Refining a minibinder against a TetR family transcriptional regulator

The site on this TetR family transcriptional regulator from Actinomycetes mixes two kinds of chemistry. Its helices offer leucine, isoleucine, valine and alanine side chains among arginines and acidic residues, so a binder has to cover nonpolar surface while leaving each charge with water or a partner. All structures and outcomes here are computed predictions, untested by experiment.

Target sequence: MEIGRRERNKQEKLARIRRAAGELFAERGHEAVTTQEIADRADVGAGTLFRYASTKAELLLMVYNDRFRAALAEGKRAATGSTPRDRVLALLAPIVRSNHEQLANGRVYQRELMFGDATERYRAEGLALVADLQNAIAAAIDRPGESEERARVVFAIFHLAVATAALDDLPVDETLDDIAAQLAVVTS

Starting binder: MDRDEYLAEYVEFIFFPISKFSGLSPEVIDLLLDVIVNMLKNKNYDSDKVIKLLKDFFRELRRRR

A model of the two together, with the target as the first chain:
Amino acid sequence: MEIGRRERNKQEKLARIRRAAGELFAERGHEAVTTQEIADRADVGAGTLFRYASTKAELLLMVYNDRFRAALAEGKRAATGSTPRDRVLALLAPIVRSNHEQLANGRVYQRELMFGDATERYRAEGLALVADLQNAIAAAIDRPGESEERARVVFAIFHLAVATAALDDLPVDETLDDIAAQLAVVTS
Amino acid sequence: MDRDEYLAEYVEFIFFPISKFSGLSPEVIDLLLDVIVNMLKNKNYDSDKVIKLLKDFFRELRRRR
Repeated sequence: MEIGRRERNKQEKLARIRRAAGELFAERGHEAVTTQEIADRADVGAGTLFRYASTKAELLLMVYNDRFRAALAEGKRAATGSTPRDRVLALLAPIVRSNHEQLANGRVYQRELMFGDATERYRAEGLALVADLQNAIAAAIDRPGESEERARVVFAIFHLAVATAALDDLPVDETLDDIAAQLAVVTS
Repeated sequence: MDRDEYLAEYVEFIFFPISKFSGLSPEVIDLLLDVIVNMLKNKNYDSDKVIKLLKDFFRELRRRR
């Protein structure tokens, strides 16, 4: 009873923190939001918030890992076409669309995954999602002996395309076309 | 942020963990370079600074083979 109650209370606080961070980041963008505002919206103390995430960047990782996980699951279900190119494009499209809803936040998320503090829990979870994506790309390519190498090239294509979309606020269809243009040679 | 600085940062970002690209066959290294250069050229993002960064990275990647 006592252990179950403590765990429920922790999960409730975590859920409030996730919701508050997600709402504020979506409403104002990562730059304009403070950790104190997130704590206030979540109805938790700043010290409590710090136990779950030490920085605003970690809170962004917490929230955007959820978005990435959902988009990746959708992409895996969509990746059923007859050619490697079509499967890879179908896999990536929901992820690109999800990122495109909040391009500026997506840019910060990408930077934190690659350059963030290696000891942070939510960065480690996000990198595990990146590894899962790379494995899904390799499976969609389905080219024995070469799938893993080519998946790393596809990931670089994807990464650069979303980075350039964030730089110039490119339409999502242009970003998808940019990716598609390079896939034929990589997946053949 | 300056456009070239942003792009240079993202080029480094893709390739910063050079150990994640070690072990690529020479053919795949060439493919990676061709794809990245084409994407940059298609958007006129291929400034001298960005291209130099790529050349330096690919020279190092090939050297570690």

In the starting model, binder helix 1 reaches target R107, F115 and L167, helix 2 lies along target V153, I157 and L160, and the loop between them meets target E149 and R152. Each round makes substitutions in the reference, the best binder so far, and is compared with it.

Round 1. With Y6T, L24K, S25R and K43Y, predicted affinity falls sharply. In the reference, binder Y6 rests against target R107 and L167, binder L24 and S25 engage target E149, and binder K43 pairs with target E174 and D178. Tyrosine cannot replace those salt bridges, but the variant has no reliable pose to show which loss matters.

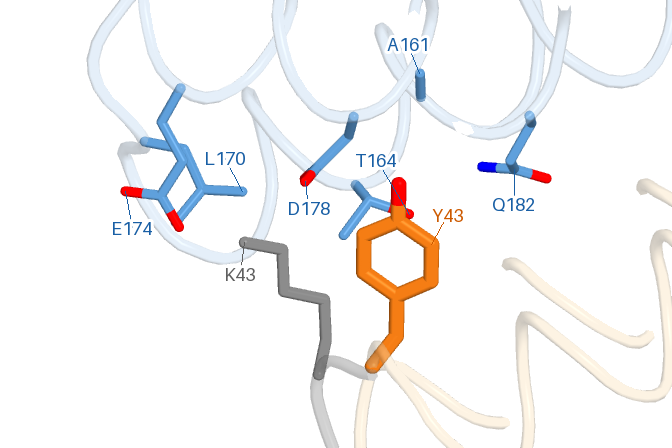
Binder K43Y near target E174 and D178, with the old side chain gray, the new one orange and target residues blue. Only one of the repeated predictions is pictured each time, with dashes for its possible hydrogen bonds; a bond that most other predictions lack is treated as absent in the text.

Round 2. Y6S with L31I scores far below the reference. The binder cannot be placed with confidence. Serine removes the ring that covers target R107 and L167, while isoleucine reshapes the side chain facing target V185 and V186, and either could contribute.

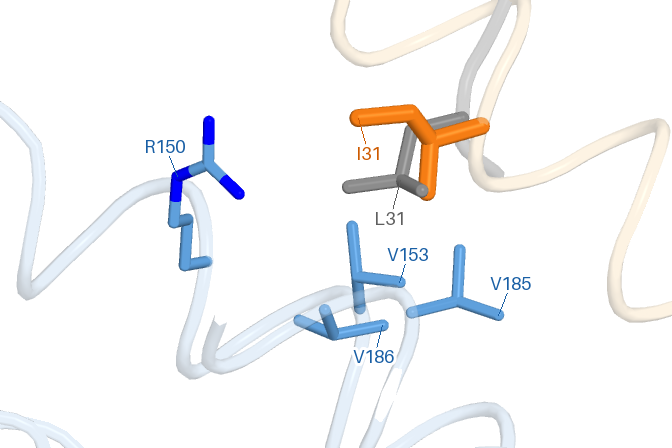
Binder L31I with target V153, V185 and V186.

Round 3. The pair E9A and L31Y is predicted to be damaging. Binder Y31 keeps leucine's contacts and adds target V153, but alanine gives up the salt bridge to target R111, and binder S25 loses a hydrogen bond to target E149. The polar losses may outweigh the extra packing.

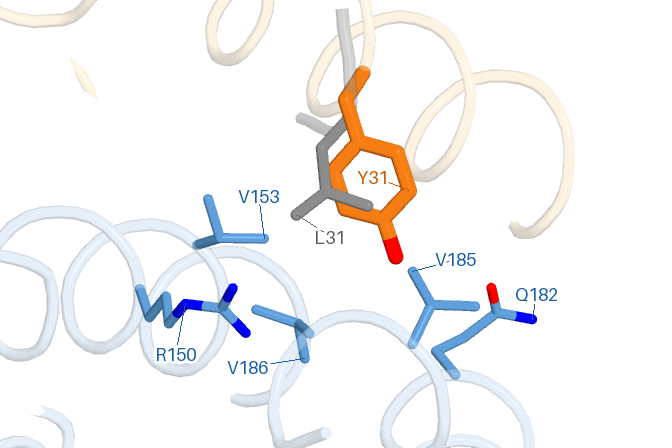
Binder L31Y beside target V153, V185 and V186.

Round 4. Combining Y6V, F13W, L24K and I36Y lowers predicted affinity greatly. No dependable pose emerges. The ring at binder position 6 is gone again, and tyrosine may crowd the place where binder I36 meets target A156 and L160.

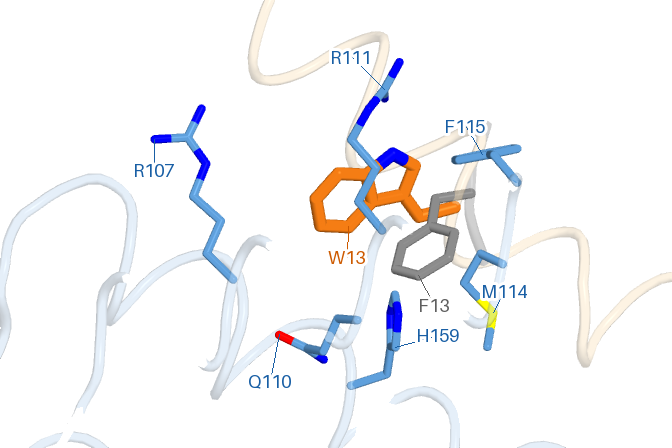
Binder F13W among target R111, M114, F115 and H159.

Round 5. After E12N and L24I, predicted affinity falls. Binder position 12 has no stable target contact in either form. Binder L24 lies against target E149 and R152, whereas isoleucine only grazes E149, and the backbone hydrogen bond between binder K20 and target R152 disappears. Branching close to the backbone may unsettle this loop.

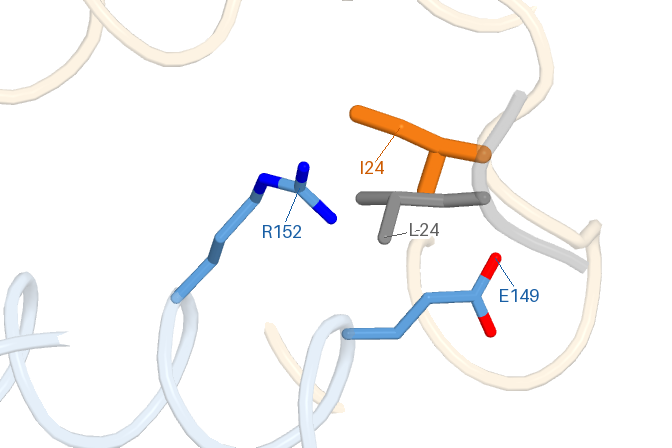
Binder L24I with target E149 and R152.

Round 6. Y6M and V35W together score far below the reference, which is still the starting design. The variant's placement is uncertain. Binder V35 sits against target I157 and Q182, where tryptophan may be too bulky, and methionine at position 6 lacks tyrosine's flat face.

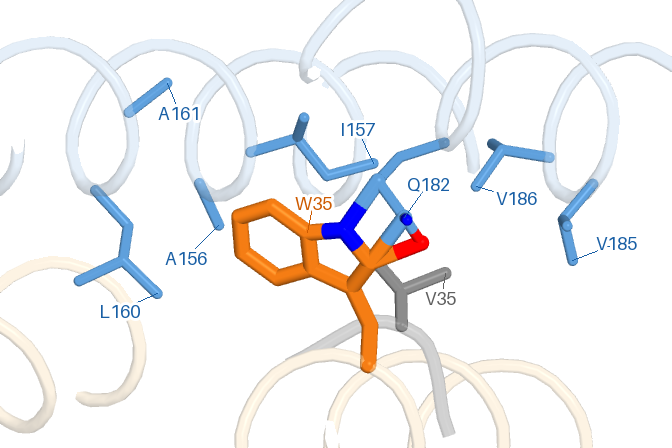
Binder V35W near target I157, L160 and Q182.

Round 7. With Y10S, F13W, M39I and N42K, predicted affinity rises, and this variant becomes the reference. Binder S10 trades ring packing for a hydrogen bond to target R107, perhaps making room for binder W13, which spreads over target R107, Q110, R111 and F115. Binder I39 keeps most of methionine's contacts. Where asparagine only brushed target Q182, binder K42 forms a salt bridge with target D178. Elsewhere, binder E9 pairs with target R107 and binder N38 hydrogen-bonds to target Q182. No substitution can take sole credit, and F13W also appeared in round 4, so its company matters.

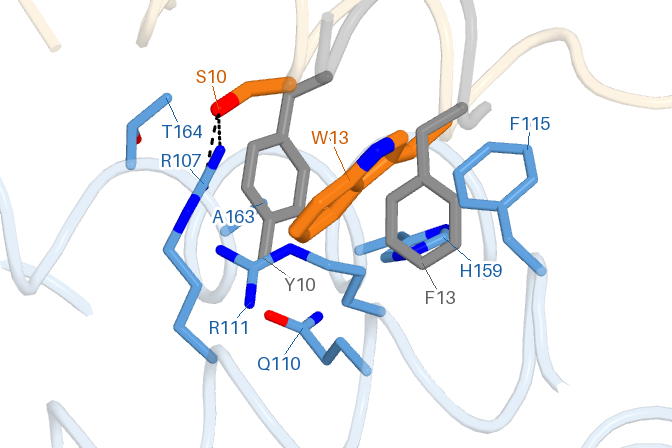
Binder F13W and Y10S with target R107, Q110, R111 and F115.

Round 8. Adding Y6F and I36L is predicted to be advantageous, and both carry forward into the new reference. Phenylalanine gives up tyrosine's hydrogen bonds to target R107 and A163, but keeps its packing against R107 and L167 and adds A166. Binder L36 reaches target A156 as well as L160. A closer nonpolar fit plausibly repays the lost bonds.

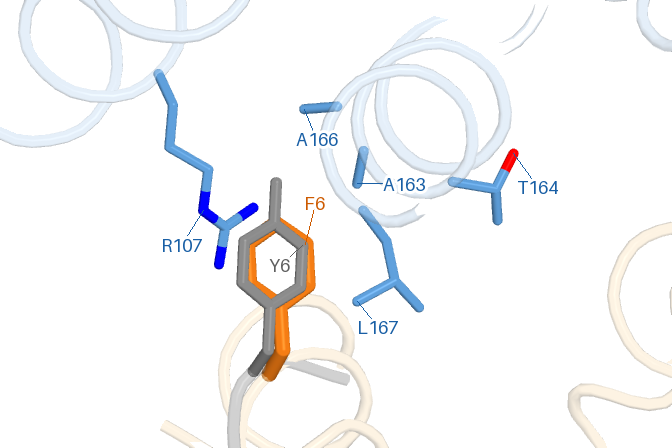
Binder Y6F among target R107, A163, A166 and L167.

Round 9. The set R3K, F6Y, I14V and L61A scores below the reference. Binder K3 preserves the salt bridge to target D168, tyrosine regains its hydrogen bonds, and position 61 stays off the interface. However, the shorter V14 loses target H159, and binder N38 lets go of target Q182. These losses may explain the decline, though L61A could also affect the binder's fold.

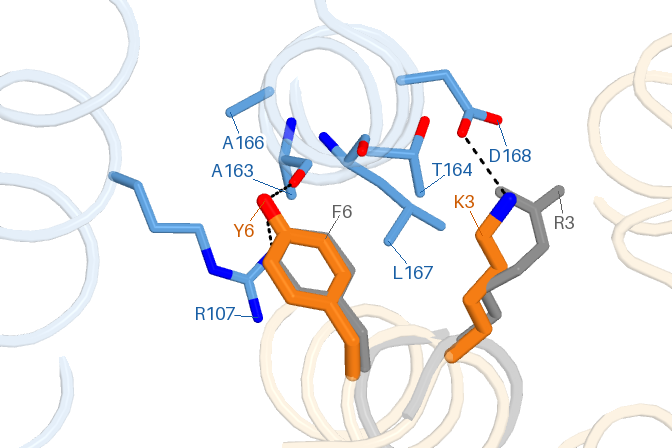
Binder F6Y and R3K near target R107, L167 and D168.

Round 10. F6I, E9N, I14Y and L31Y bring a steep fall in predicted affinity. The complex has no trustworthy arrangement. The substitutions remove both a ring and a negative charge from beside target R107, and tyrosine may not fit where binder I14 touches target A156, H159 and L160.

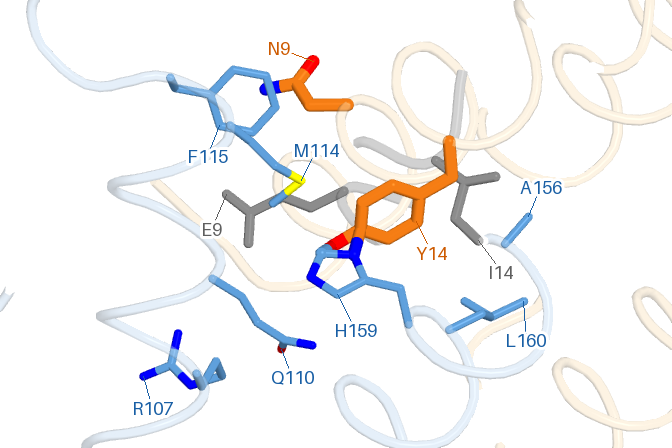
Binder I14Y and E9N with target R107, A156, H159 and L160.

Round 11. Together, F6I, L24M, I39V and Y45F are predicted to be severely damaging. Binder M24 gains target R152, but the other positions give up contacts: I6 loses target A166, V39 loses target I157 and Q182, and F45 loses target L167 and D168, including the hydrogen bond. Binder W13 also leaves target R107, R111 and F115, suggesting a widely loosened interface.

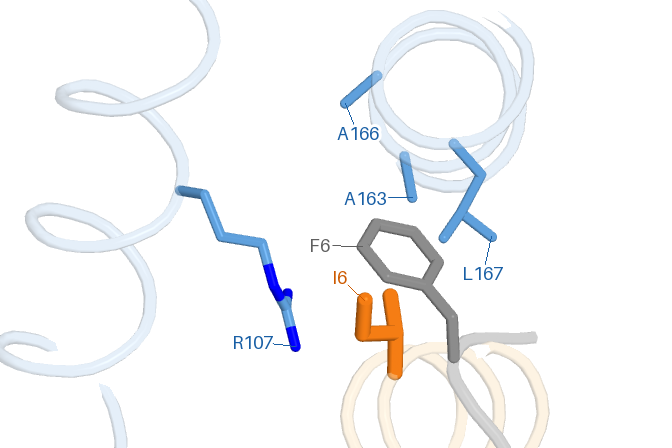
Binder F6I beside target R107, A166 and L167.

Round 12. With V28I and K43R, the design scores below the reference. Binder I28 adds target R150, and arginine keeps the salt bridges to target E174 and D178 while losing packing against E174. These local changes explain little. Binder W13 again leaves target R107, R111 and F115 for L113, which may matter more.

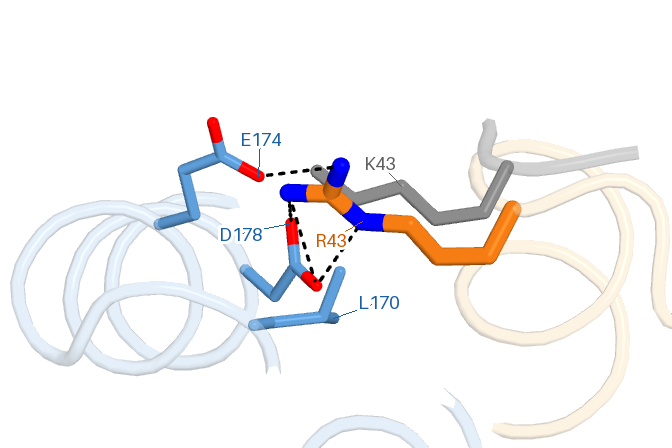
Binder K43R with target L170, E174 and D178.

Round 13. R3H plus K20Y sends predicted affinity down sharply. Binder Y20 gains packing with target Q134, R152 and F155, but histidine, usually neutral, loses the salt bridge to target D168. Binder E27 also parts from target R150, and binder L31 from target V185. The new loop contacts apparently cannot compensate.

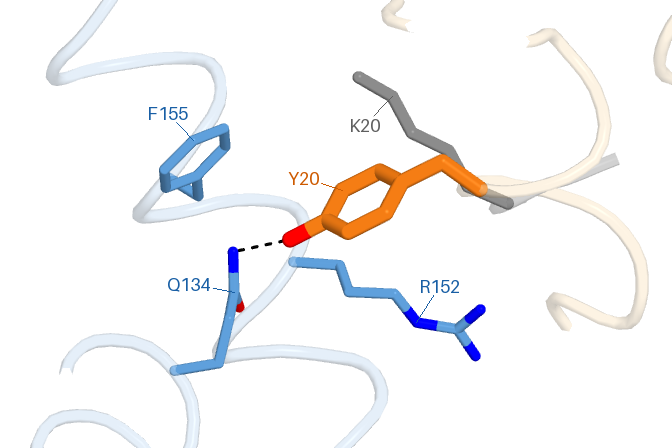
Binder K20Y near target Q134, R152 and F155.

Round 14. F6W and V28T are jointly predicted to be damaging. Both keep their packing partners and add hydrogen bonds, tryptophan to target R107 and A163 and threonine to target E149. Yet binder W13 slips from target R107, R111 and F115, a possible cost that inspecting only the substituted residues would miss.

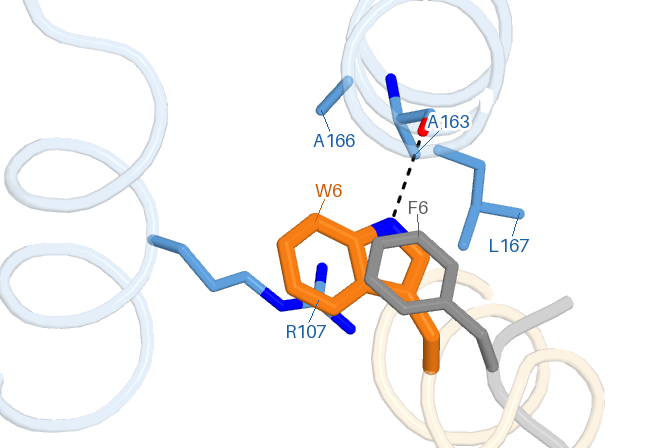
Binder F6W among target R107, A163, A166 and L167.

Round 15. The variant carrying E9Y and N38L scores far below the reference. It finds no convincing pose. Tyrosine cannot reproduce the salt bridge to target R107, nor leucine the hydrogen bond to target Q182, so one or both of these links may help position the binder.

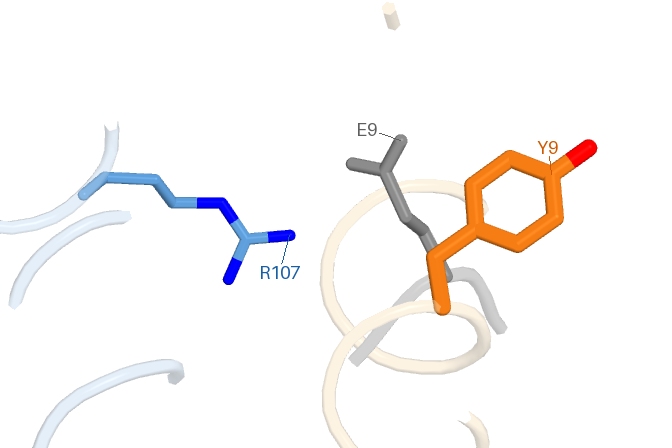
Binder E9Y near target R107, with the variant overlaid on the reference pose.

Round 16. With K20M and I39V, predicted affinity falls a long way. Binder M20 no longer holds the backbone hydrogen bond to target R152, and V39 retains only target L160, as in round 11. Helix 2 also loses contacts with target R150, A156 and V185, so valine may be too short to keep it seated.

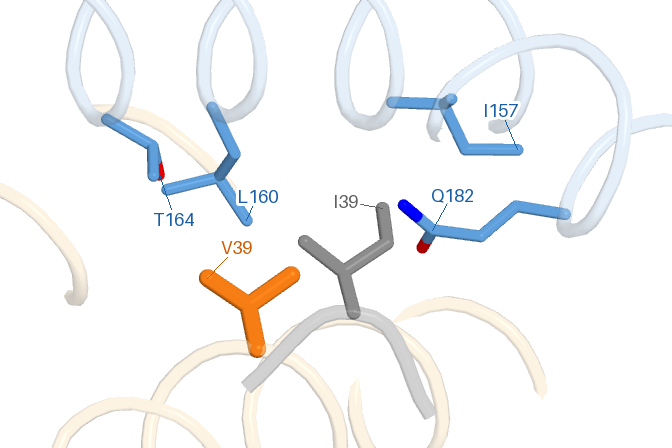
Binder I39V with target I157, L160 and Q182.

The best design overall comes from round 8 and carries Y6F, Y10S, F13W, I36L, M39I and N42K. It scores far above the start, and its interface is predicted with confidence.

Final binder: MDRDEFLAESVEWIFFPISKFSGLSPEVIDLLLDVLVNILKKKNYDSDKVIKLLKDFFRELRRRR

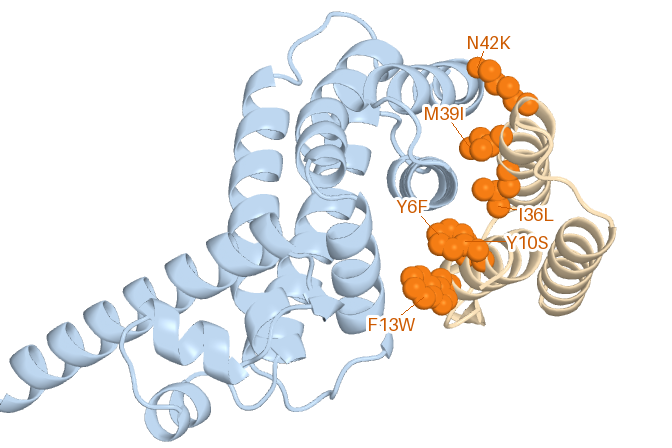
The final complex, with the target pale blue, the binder pale orange and side chains that differ from the start as orange spheres.

Because substitutions always came in groups, the preferences at single positions are inferences. On binder helix 1, the predictions favor phenylalanine at 6 against target R107, A166 and L167, and a small serine at 10 alongside tryptophan at 13, which covers target R111 and F115. They favor medium aliphatic side chains at binder I14, L31, V35, L36 and I39 over the nonpolar surface that includes target A156, I157, L160 and V185.

Around that core, they favor matched polar partners: binder R3 and Y45 for target D168, binder E9 for target R107, binder E27 for target R150, binder N38 for target Q182, and binder K42 and K43 for the acidic patch of target D178 and E174. The loop is best left holding target E149 and R152. The predictions disfavor designs that remove the ring at 6, shorten 14 or 39, put bulky aromatics at 14, 31, 35 or 36, or gain local contacts while breaking salt bridges or displacing W13.